# Designing a minibinder for a bacterial rhodanese domain-containing protein

Target, a rhodanese domain-containing protein from bacteria: MSHTPARPPAEGYAGDVSPEQAWAWVQAGEAVLIDVRSDAEREWVGYVPGAIGLAWKQWPGMTLNPAFDTGLQAAASAAPDKKLVLLCRSGVRSIAAARRATELGLSAYNILEGFEGDADAQGHRGRLGGWRYRGLPWKQY

Starting minibinder: MVKYVRVVPFKFKEYNAFFAIDDEGNSHIYATKTAEVFEDIDEEEIAIFLNAPGTSEYPSKYSDEKIIKLGKQLLEAELDDQKEQ

Here is the predicted structure of the unmutated complex.
Amino acid sequence: MSHTPARPPAEGYAGDVSPEQAWAWVQAGEAVLIDVRSDAEREWVGYVPGAIGLAWKQWPGMTLNPAFDTGLQAAASAAPDKKLVLLCRSGVRSIAAARRATELGLSAYNILEGFEGDADAQGHRGRLGGWRYRGLPWKQY
Amino acid sequence: MVKYVRVVPFKFKEYNAFFAIDDEGNSHIYATKTAEVFEDIDEEEIAIFLNAPGTSEYPSKYSDEKIIKLGKQLLEAELDDQKEQ
Repeated sequence: MSHTPARPPAEGYAGDVSPEQAWAWVQAGEAVLIDVRSDAEREWVGYVPGAIGLAWKQWPGMTLNPAFDTGLQAAASAAPDKKLVLLCRSGVRSIAAARRATELGLSAYNILEGFEGDADAQGHRGRLGGWRYRGLPWKQY
Repeated sequence: MVKYVRVVPFKFKEYNAFFAIDDEGNSHIYATKTAEVFEDIDEEEIAIFLNAPGTSEYPSKYSDEKIIKLGKQLLEAELDDQKEQ
């Protein structure tokens, strides 16, 4: 039985994982994937089928989503034996969301690179990394 | 050369913004403080650029009103991300 890679020391959350590792856990029934991007991003850029949409910040003003804590707790309660793996655009916003999960007594991982990854030299996302770039399952409306 | 089949201009904060859909269905959002029409955009003066791949029908089925609402939400999220980086 292969050991998963050692988790780095948590900076207030369970750790970072690659998109491929997060997907492997989801496929094994070991993780719940939570997309913390805004509704507009999921609508426009694309989404992961089966992921729970739970925006970290909301329109208007991109203020913290008042339903975030309750939604995260509900997701955790529905699957108490599973890891929470959080997906954002490029792997930055989901760190804040994962730290909030720890404050709530939950354990959550950040998915490196997010859905779209970093922008290239021409400003285009989806060409250097991310869930979509790596060929993992995703859809557009 | 990219051919755009739909361009929806809108105002967003201090920017002139443009939601542009090309002939392959890809979407591009440009925000600039200088150009007032899409054709005048100088690449070096683009303040915000967002892109999404798509189908030929995905964003083109929206009314201008819905496109503007979506574009404003996307630009606001980008500005917030830049402040949080």

All structures came from computer models, and the effects on binding were predicted from those models rather than measured.

## 1. A52F and E76W

The first variant combined A52F in the binder's fourth strand with E76W in its second helix, and was predicted to be strongly deleterious. Phe52 retained alanine's contacts with target Trp44 and Val45 and reached Glu116, but binder Ile29 and Leu50 lost contact with Trp44. Glu76 had packed against target Trp59, Gly61 and Met62 while hydrogen bonding to the Gly61 backbone. Tryptophan gave up that bond and the Met62 contact. Either bulky ring could have disturbed the fit.

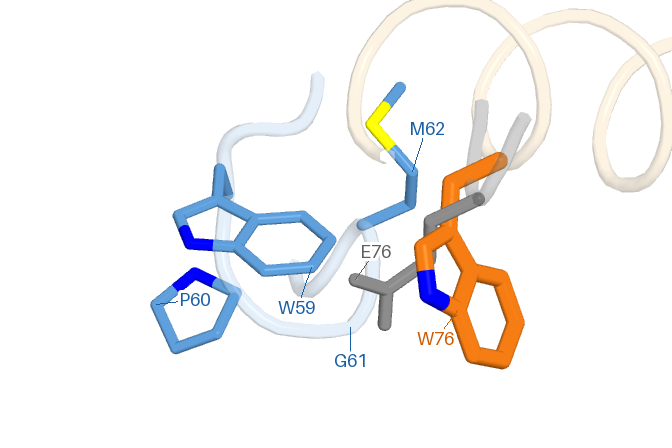
E76W beside target Trp59, Pro60, Gly61 and Met62, with the old side chain gray, the new one orange and target residues blue. Only one of the repeated predictions is pictured each time, with dashes for its possible hydrogen bonds; the text goes by what most predictions agree on, which may be fewer bonds.

## 2. F19V and S27D

A strongly deleterious effect was predicted for F19V with S27D, in the second and third strands. Both positions still packed against target Trp44, and aspartate preserved serine's hydrogen bond to it. However, the binder shifted, and its Asn51 lost contact with target His124 and Arg125. A smaller hydrophobic group and a new charge may have made a poorer seat for the tryptophan ring.

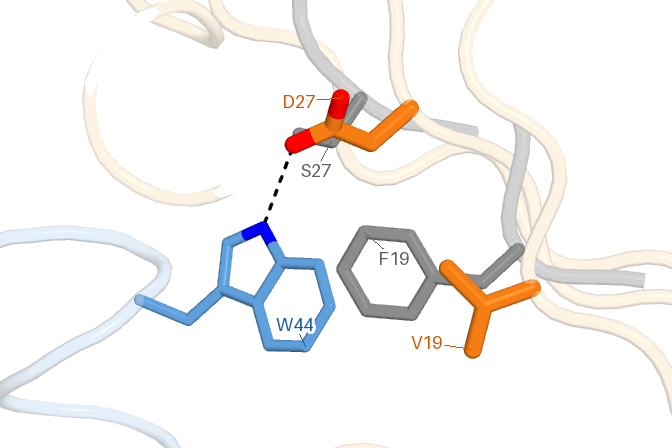
S27D and F19V around target Trp44.

## 3. G54L and D80Q

Combining G54L, in a loop, with D80Q, in the second helix, was predicted to be deleterious. Gly54 had only grazed target Gln140, whereas Leu54 hydrogen bonded to it through the backbone. Uncharged Gln80 stayed against target Met62 but lost aspartate's packing and salt bridge with Lys57. That lost charge pair plausibly outweighed the new bond, although replacing a flexible glycine may also have carried a cost.

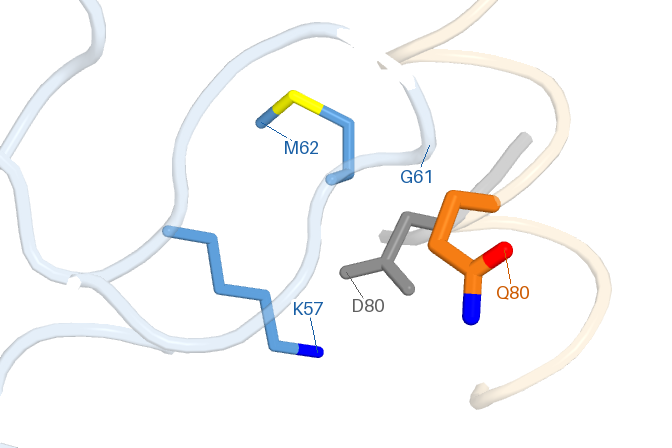
D80Q near target Lys57, Gly61 and Met62.

## 4. L70I and E76Y

The changes L70I and E76Y, both in the second helix, were predicted to be strongly deleterious. Leu70 had spanned target Ala40 and Trp44, but isoleucine, which branches closer to the backbone, reached only Trp44. Tyr76 kept only the contact with target Trp59, losing Met62 and Gly61 along with the backbone hydrogen bond.

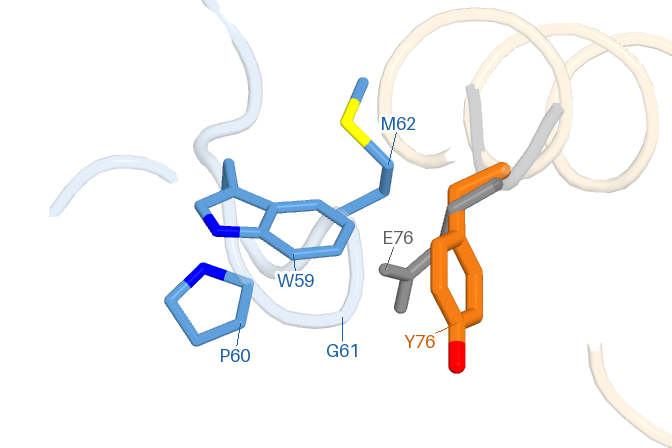
E76Y alongside target Trp59, Pro60, Gly61 and Met62.

## 5. Y58I and L70F

Y58I, in the first helix, was paired with L70F, and the prediction was deleterious. Tyr58 had hydrogen bonded to the backbone of target Glu43 and Trp44 and packed against those residues and Tyr141. Isoleucine made no lasting contact. Phe70 added a contact with target Glu43, but binder Ile29, Leu50 and Ala52 all came away from Trp44, suggesting that the larger ring disrupted the surrounding packing.

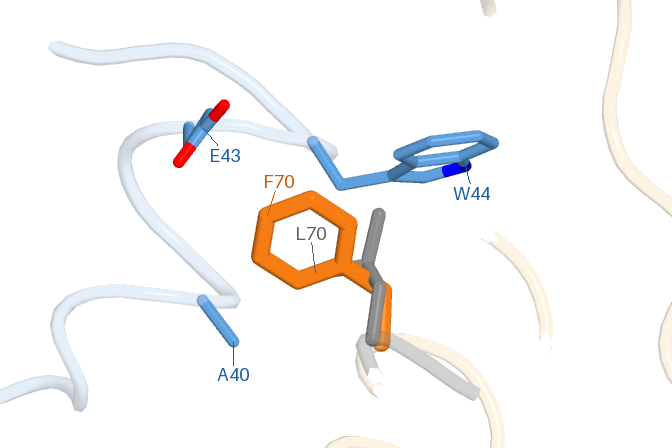
L70F next to target Ala40, Glu43 and Trp44.

## 6. E76H and Q85T

E76H together with Q85T was predicted to be deleterious. The binder's terminal residue only brushed target Val92, whether glutamine or threonine. His76 preserved the packing against target Trp59, Gly61 and Met62 but not the hydrogen bond to Gly61, and binder Ala52 lost contact with target Val45. Packing alone seemed insufficient at position 76.

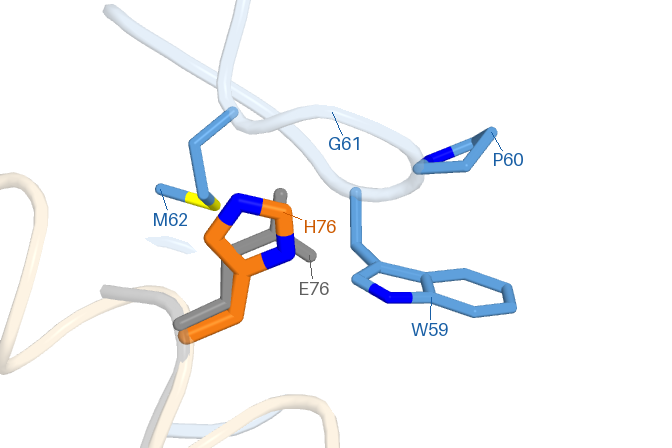
E76H with target Trp59, Pro60, Gly61 and Met62.

## 7. A52N and E76L

For A52N with E76L, the predicted effect was strongly deleterious. Asn52 formed hydrogen bonds to target Arg132 and the Trp44 backbone, but it left Val45, and neighboring binder Pro53 lost its backbone bond to target Gln140. Leu76 packed against the same target residues as glutamate, yet its hydrocarbon side chain could not hydrogen bond to Gly61.

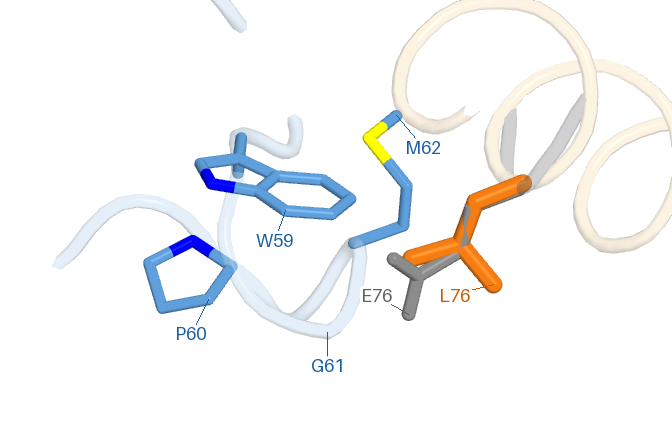
E76L facing target Trp59, Pro60, Gly61 and Met62.

## 8. E76D and A77V

The adjacent changes E76D and A77V were predicted to be beneficial. Asp76 retained glutamate's packing and hydrogen bonded to the backbone of target Met62 as well as Gly61. A carboxylate readily accepts bonds from backbone amides, and the shorter side chain may have positioned it better. Val77 kept alanine's contact with target Met62 and extended to Glu41, while binder Phe12 gained a contact with target Trp59. Either change could have supplied the advantage, and this variant replaced the starting design as the current lead.

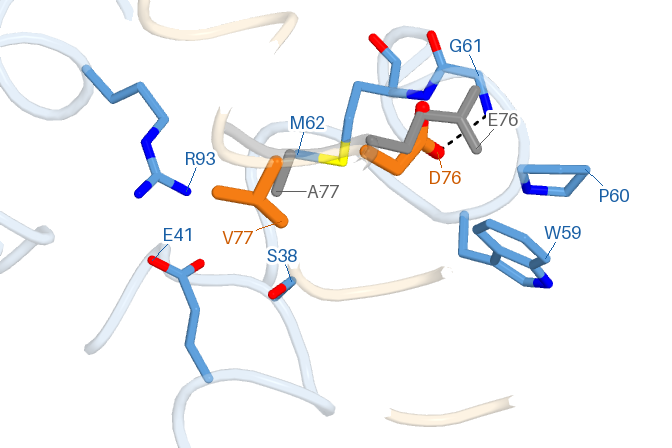
E76D and A77V among target Glu41, Trp59, Gly61 and Met62.

## 9. Y30F and P59V

Y30F in the third strand and P59V in the first helix were together predicted to be beneficial. Position 30 had no persistent target contact before or after, and Val59 only just reached target Trp44. Nearby, binder Thr55 gained packing on Trp44, and Tyr58 moved its packing from Trp44 to target Gln140 and Tyr141. The effect was probably indirect, perhaps because removing proline let the helix settle differently. Both changes were carried into the current lead.

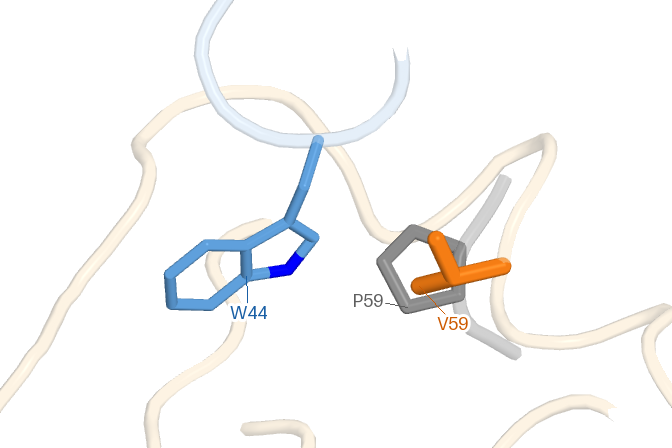
P59V near target Trp44.

## 10. K72H and V77R

A variant carrying K72H and V77R in the second helix was predicted to be deleterious. His72 largely lost lysine's packing against target Trp59. Arg77 kept valine's contacts and formed a salt bridge with target Glu41, but it also brought positive charge close to target Arg89 and Arg93. Repulsion from these arginines may have offset the new charge pair.

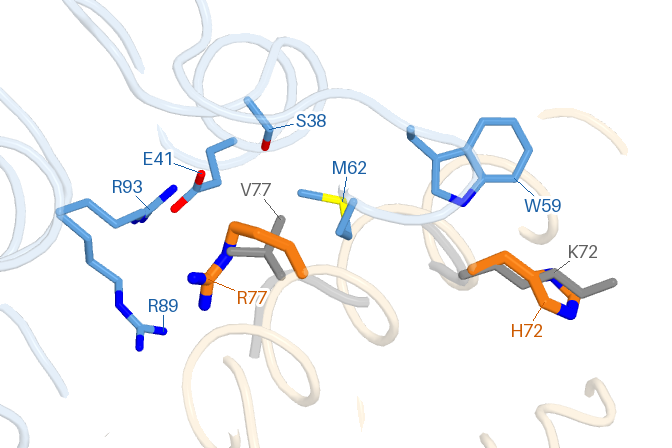
V77R and K72H amid target Glu41, Trp59, Met62, Arg89 and Arg93.

## 11. T55L and Q73S

Introducing T55L and Q73S, one in each helix, was predicted to be strongly deleterious. Thr55 had packed on target Trp44, which leucine merely skimmed, and binder Tyr58 lost its hydrogen bonds to the target backbone. Gln73 had spanned target Ala40 and Trp59, whereas the shorter serine reached only Trp59. Contacts thus thinned along both helices.

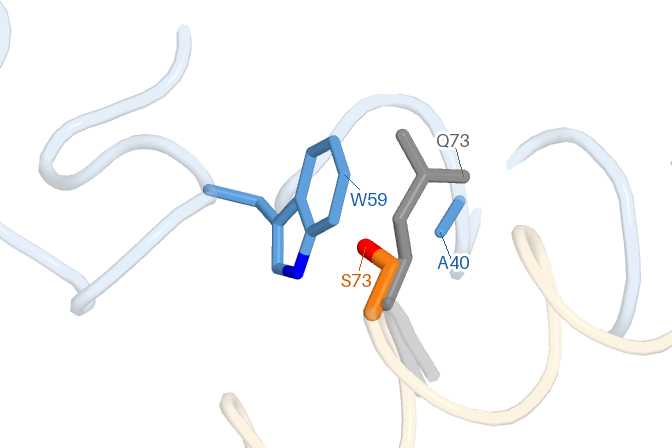
Q73S beside target Ala40 and Trp59.

## 12. F12D and Y58L

F12D, in the first strand, combined with Y58L gave a strongly deleterious prediction. No reliable bound arrangement emerged, so new contacts could not be assigned. In the current lead, Phe12 packed on target Trp59, and Tyr58 hydrogen bonded to the backbone of target Glu43 and Trp44. Aspartate would be a poor substitute for an aromatic packing surface, and leucine lacks tyrosine's hydroxyl, but this variant could not separate those effects.

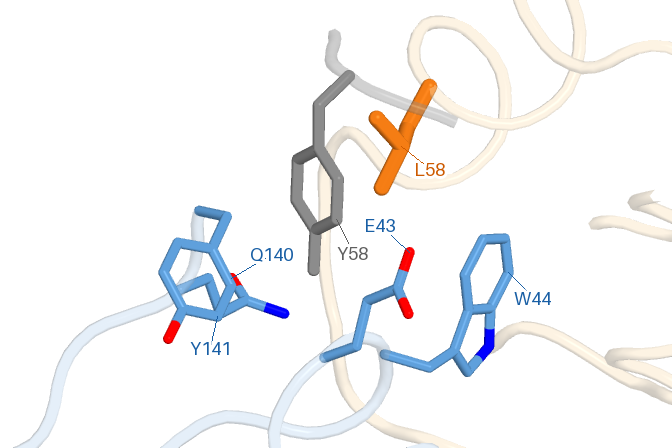
Y58L with target Glu43, Trp44, Gln140 and Tyr141.

## 13. L70Q and L74G

The pair L70Q and L74G was predicted to be strongly deleterious, and the binder could not be placed with confidence. These leucines, a helical turn apart, had both packed on target Ala40 and Trp44, with Leu74 also touching Glu41. A polar glutamine and a glycine would remove much of that hydrophobic surface, and glycine could also destabilize the helix.

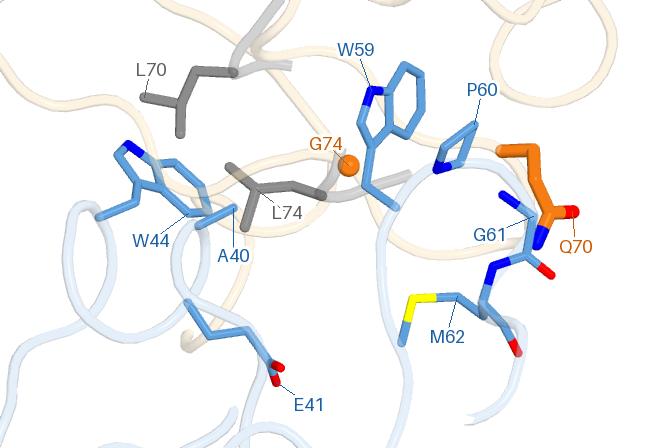
L74G and L70Q, overlaid on the current lead's pose, near target Ala40, Glu41 and Trp44.

## 14. L74V and E78L

L74V with E78L, both in the second helix, was predicted to be strongly deleterious. Valine still touched target Trp44 but no longer reached Ala40 or Glu41. Glu78 had formed a salt bridge with target Arg89, with which leucine made only glancing contact. The variant therefore sacrificed both hydrophobic reach and charge complementarity.

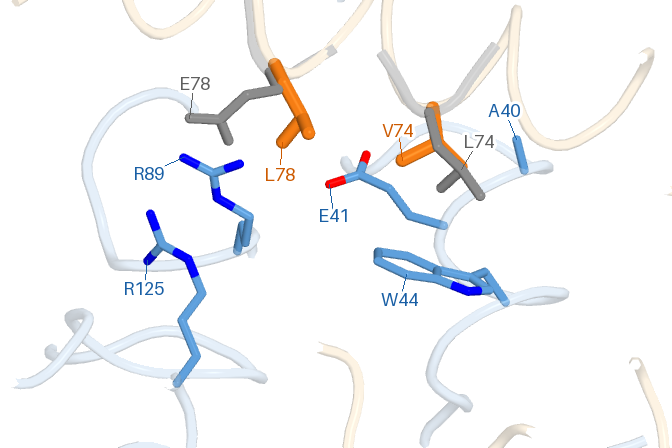
L74V and E78L near target Ala40, Glu41, Trp44 and Arg89.

## 15. P53K and E84R

The predicted effect of P53K in the fourth strand and E84R in the second helix was deleterious. Lys53 kept the backbone hydrogen bond to target Gln140 but lost proline's packing on Arg132 and lay near Arg127. Arg84 replaced a salt bridge to target Lys57 with a pairing of like charges. Both changes put positive groups beside positive target residues, a likely source of repulsion.

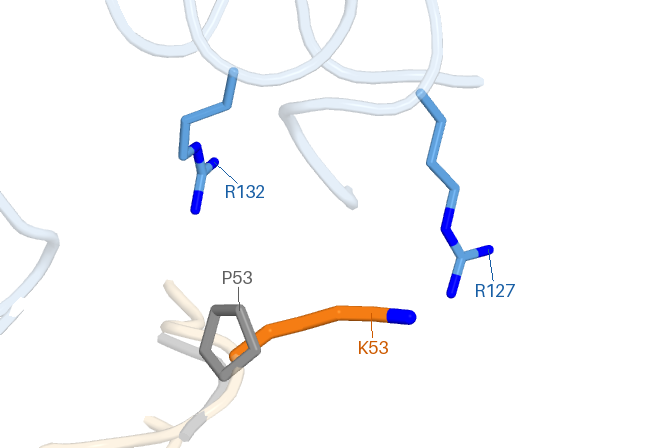
P53K near target Arg127 and Arg132.

## 16. F49T and D81E

F49T in the fourth strand and D81E in the second helix were predicted to be neutral, leaving the current lead in place. Phe49 had packed against target Gly123 and His124, whereas threonine only grazed Gly123. Glu81 preserved aspartate's salt bridges to target Arg89 and Arg93 and added packing against them. Either both changes mattered little or their effects canceled.

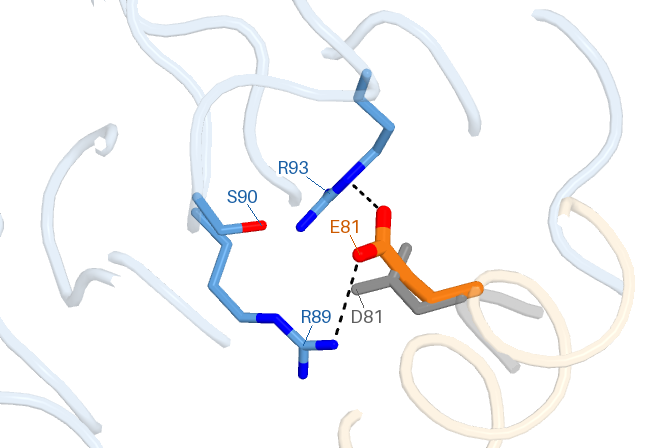
D81E facing target Arg89, Ser90 and Arg93.

## 17. F49N and L50W

The neighboring changes F49N and L50W were also predicted to be neutral and were not retained. Asn49 lost most of phenylalanine's contact with target Gly123 and His124. Leu50 had packed only on target Trp44, but tryptophan also reached Glu41, Val45, Arg89 and Glu116, hydrogen bonding to the last. There appeared to be room for a large ring here, although its extra contacts may only have compensated for losses elsewhere.

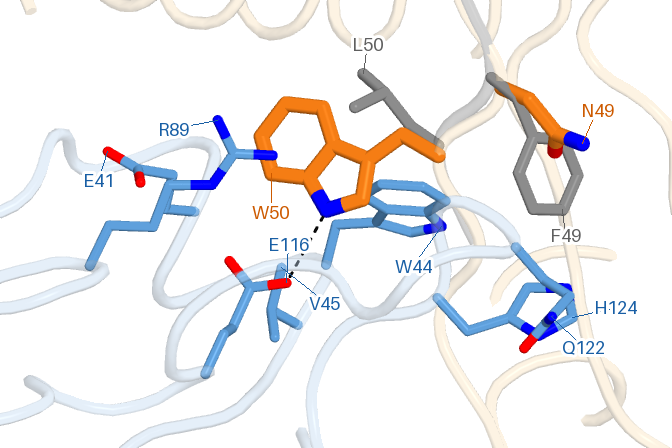
L50W and F49N among target Glu41, Trp44, Val45, Arg89, Glu116 and His124.

## 18. T55S and Y58L

Together, T55S and Y58L in the first helix were predicted to be beneficial, and the variant became the current lead. Ser55 touched target Trp44 more lightly than threonine had. Leu58 packed against target Glu43 and Tyr141 but lost tyrosine's backbone hydrogen bonds and its contact with Gln140. These contacts did not readily explain the gain. The result did show that Tyr58 was replaceable, pointing to F12D as the likelier problem in variant 12.

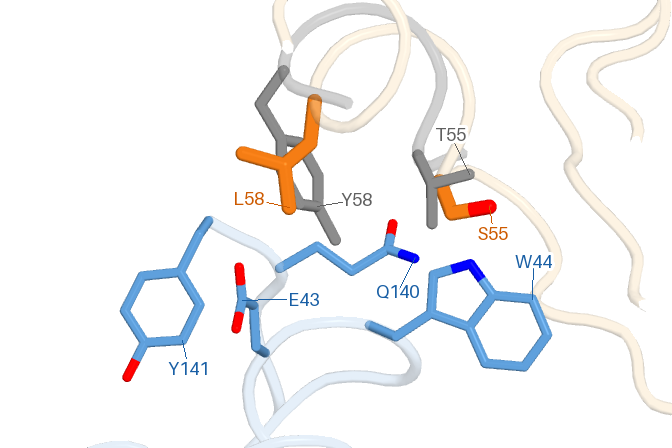
Y58L and T55S beside target Glu43, Trp44, Gln140 and Tyr141.

## 19. F19Y and L70Y

F19Y with L70Y was predicted to be strongly deleterious. Both tyrosines kept the earlier packing on target Trp44, and Tyr70 added a hydrogen bond to Glu43. However, binder Ser27 lost its hydrogen bond to Trp44, and Ile29 lost its packing there. As with Phe70, a larger ring may have crowded the site, although the hydroxyl added at position 19 could also have contributed.

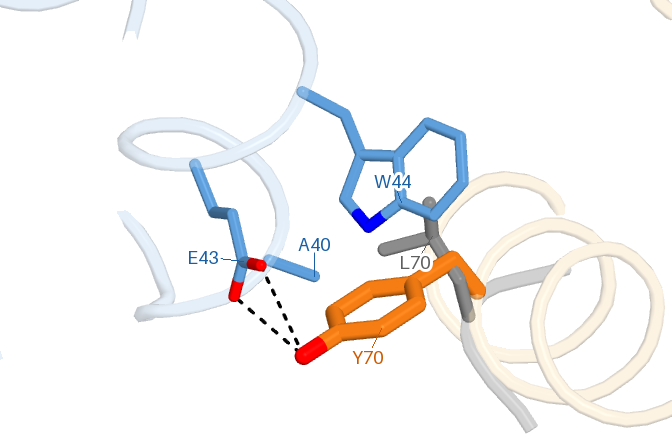
L70Y against target Ala40, Glu43 and Trp44.

## The best design and what the predictions favored

Variant 18 was the best overall, carrying Y30F, T55S, Y58L, P59V, E76D and A77V. Its modeled interface was confident, and it was predicted to be a large improvement over the starting design.

Final minibinder: MVKYVRVVPFKFKEYNAFFAIDDEGNSHIFATKTAEVFEDIDEEEIAIFLNAPGSSELVSKYSDEKIIKLGKQLLDVELDDQKEQ

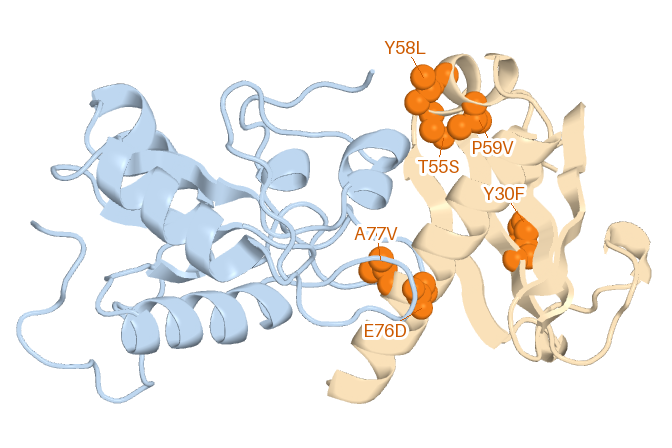
The final complex, with the target pale blue, the binder pale orange and side chains that differ from the start shown as orange spheres.

Because changes came in pairs, preferences at individual positions remained inferences. The predictions favored a close, mostly hydrophobic fit around target Trp44, supplied by binder Phe19, Ile29, Leu50, Ala52, Leu70 and Leu74, with a hydrogen bond from Ser27. Every variant that replaced Phe19, Ala52, Leu70 or Leu74 was predicted to be deleterious. Beside this cluster, binder Tyr62 hydrogen bonded to target Glu43, and leucine served at position 58.

At the target's Trp59–Met62 loop, the predictions favored a short acidic side chain at binder position 76 that could hydrogen bond to the backbone, with valine at 77 and packing on Trp59 from Phe12, Lys72 and Gln73. They also favored acidic residues at binder positions 78, 80, 81 and 84, opposite target Lys57, Arg89 and Arg93.

Positions 49, 50 and 81 appeared more tolerant, provided 81 stayed acidic. The predictions argued against aromatic rings at 70 or 76, smaller side chains at 74, and positive charges at 53, 77 or 84. New contacts generally failed to help when they came at the expense of the packing around target Trp44 or the hydrogen bonding to its neighboring Trp59–Met62 loop.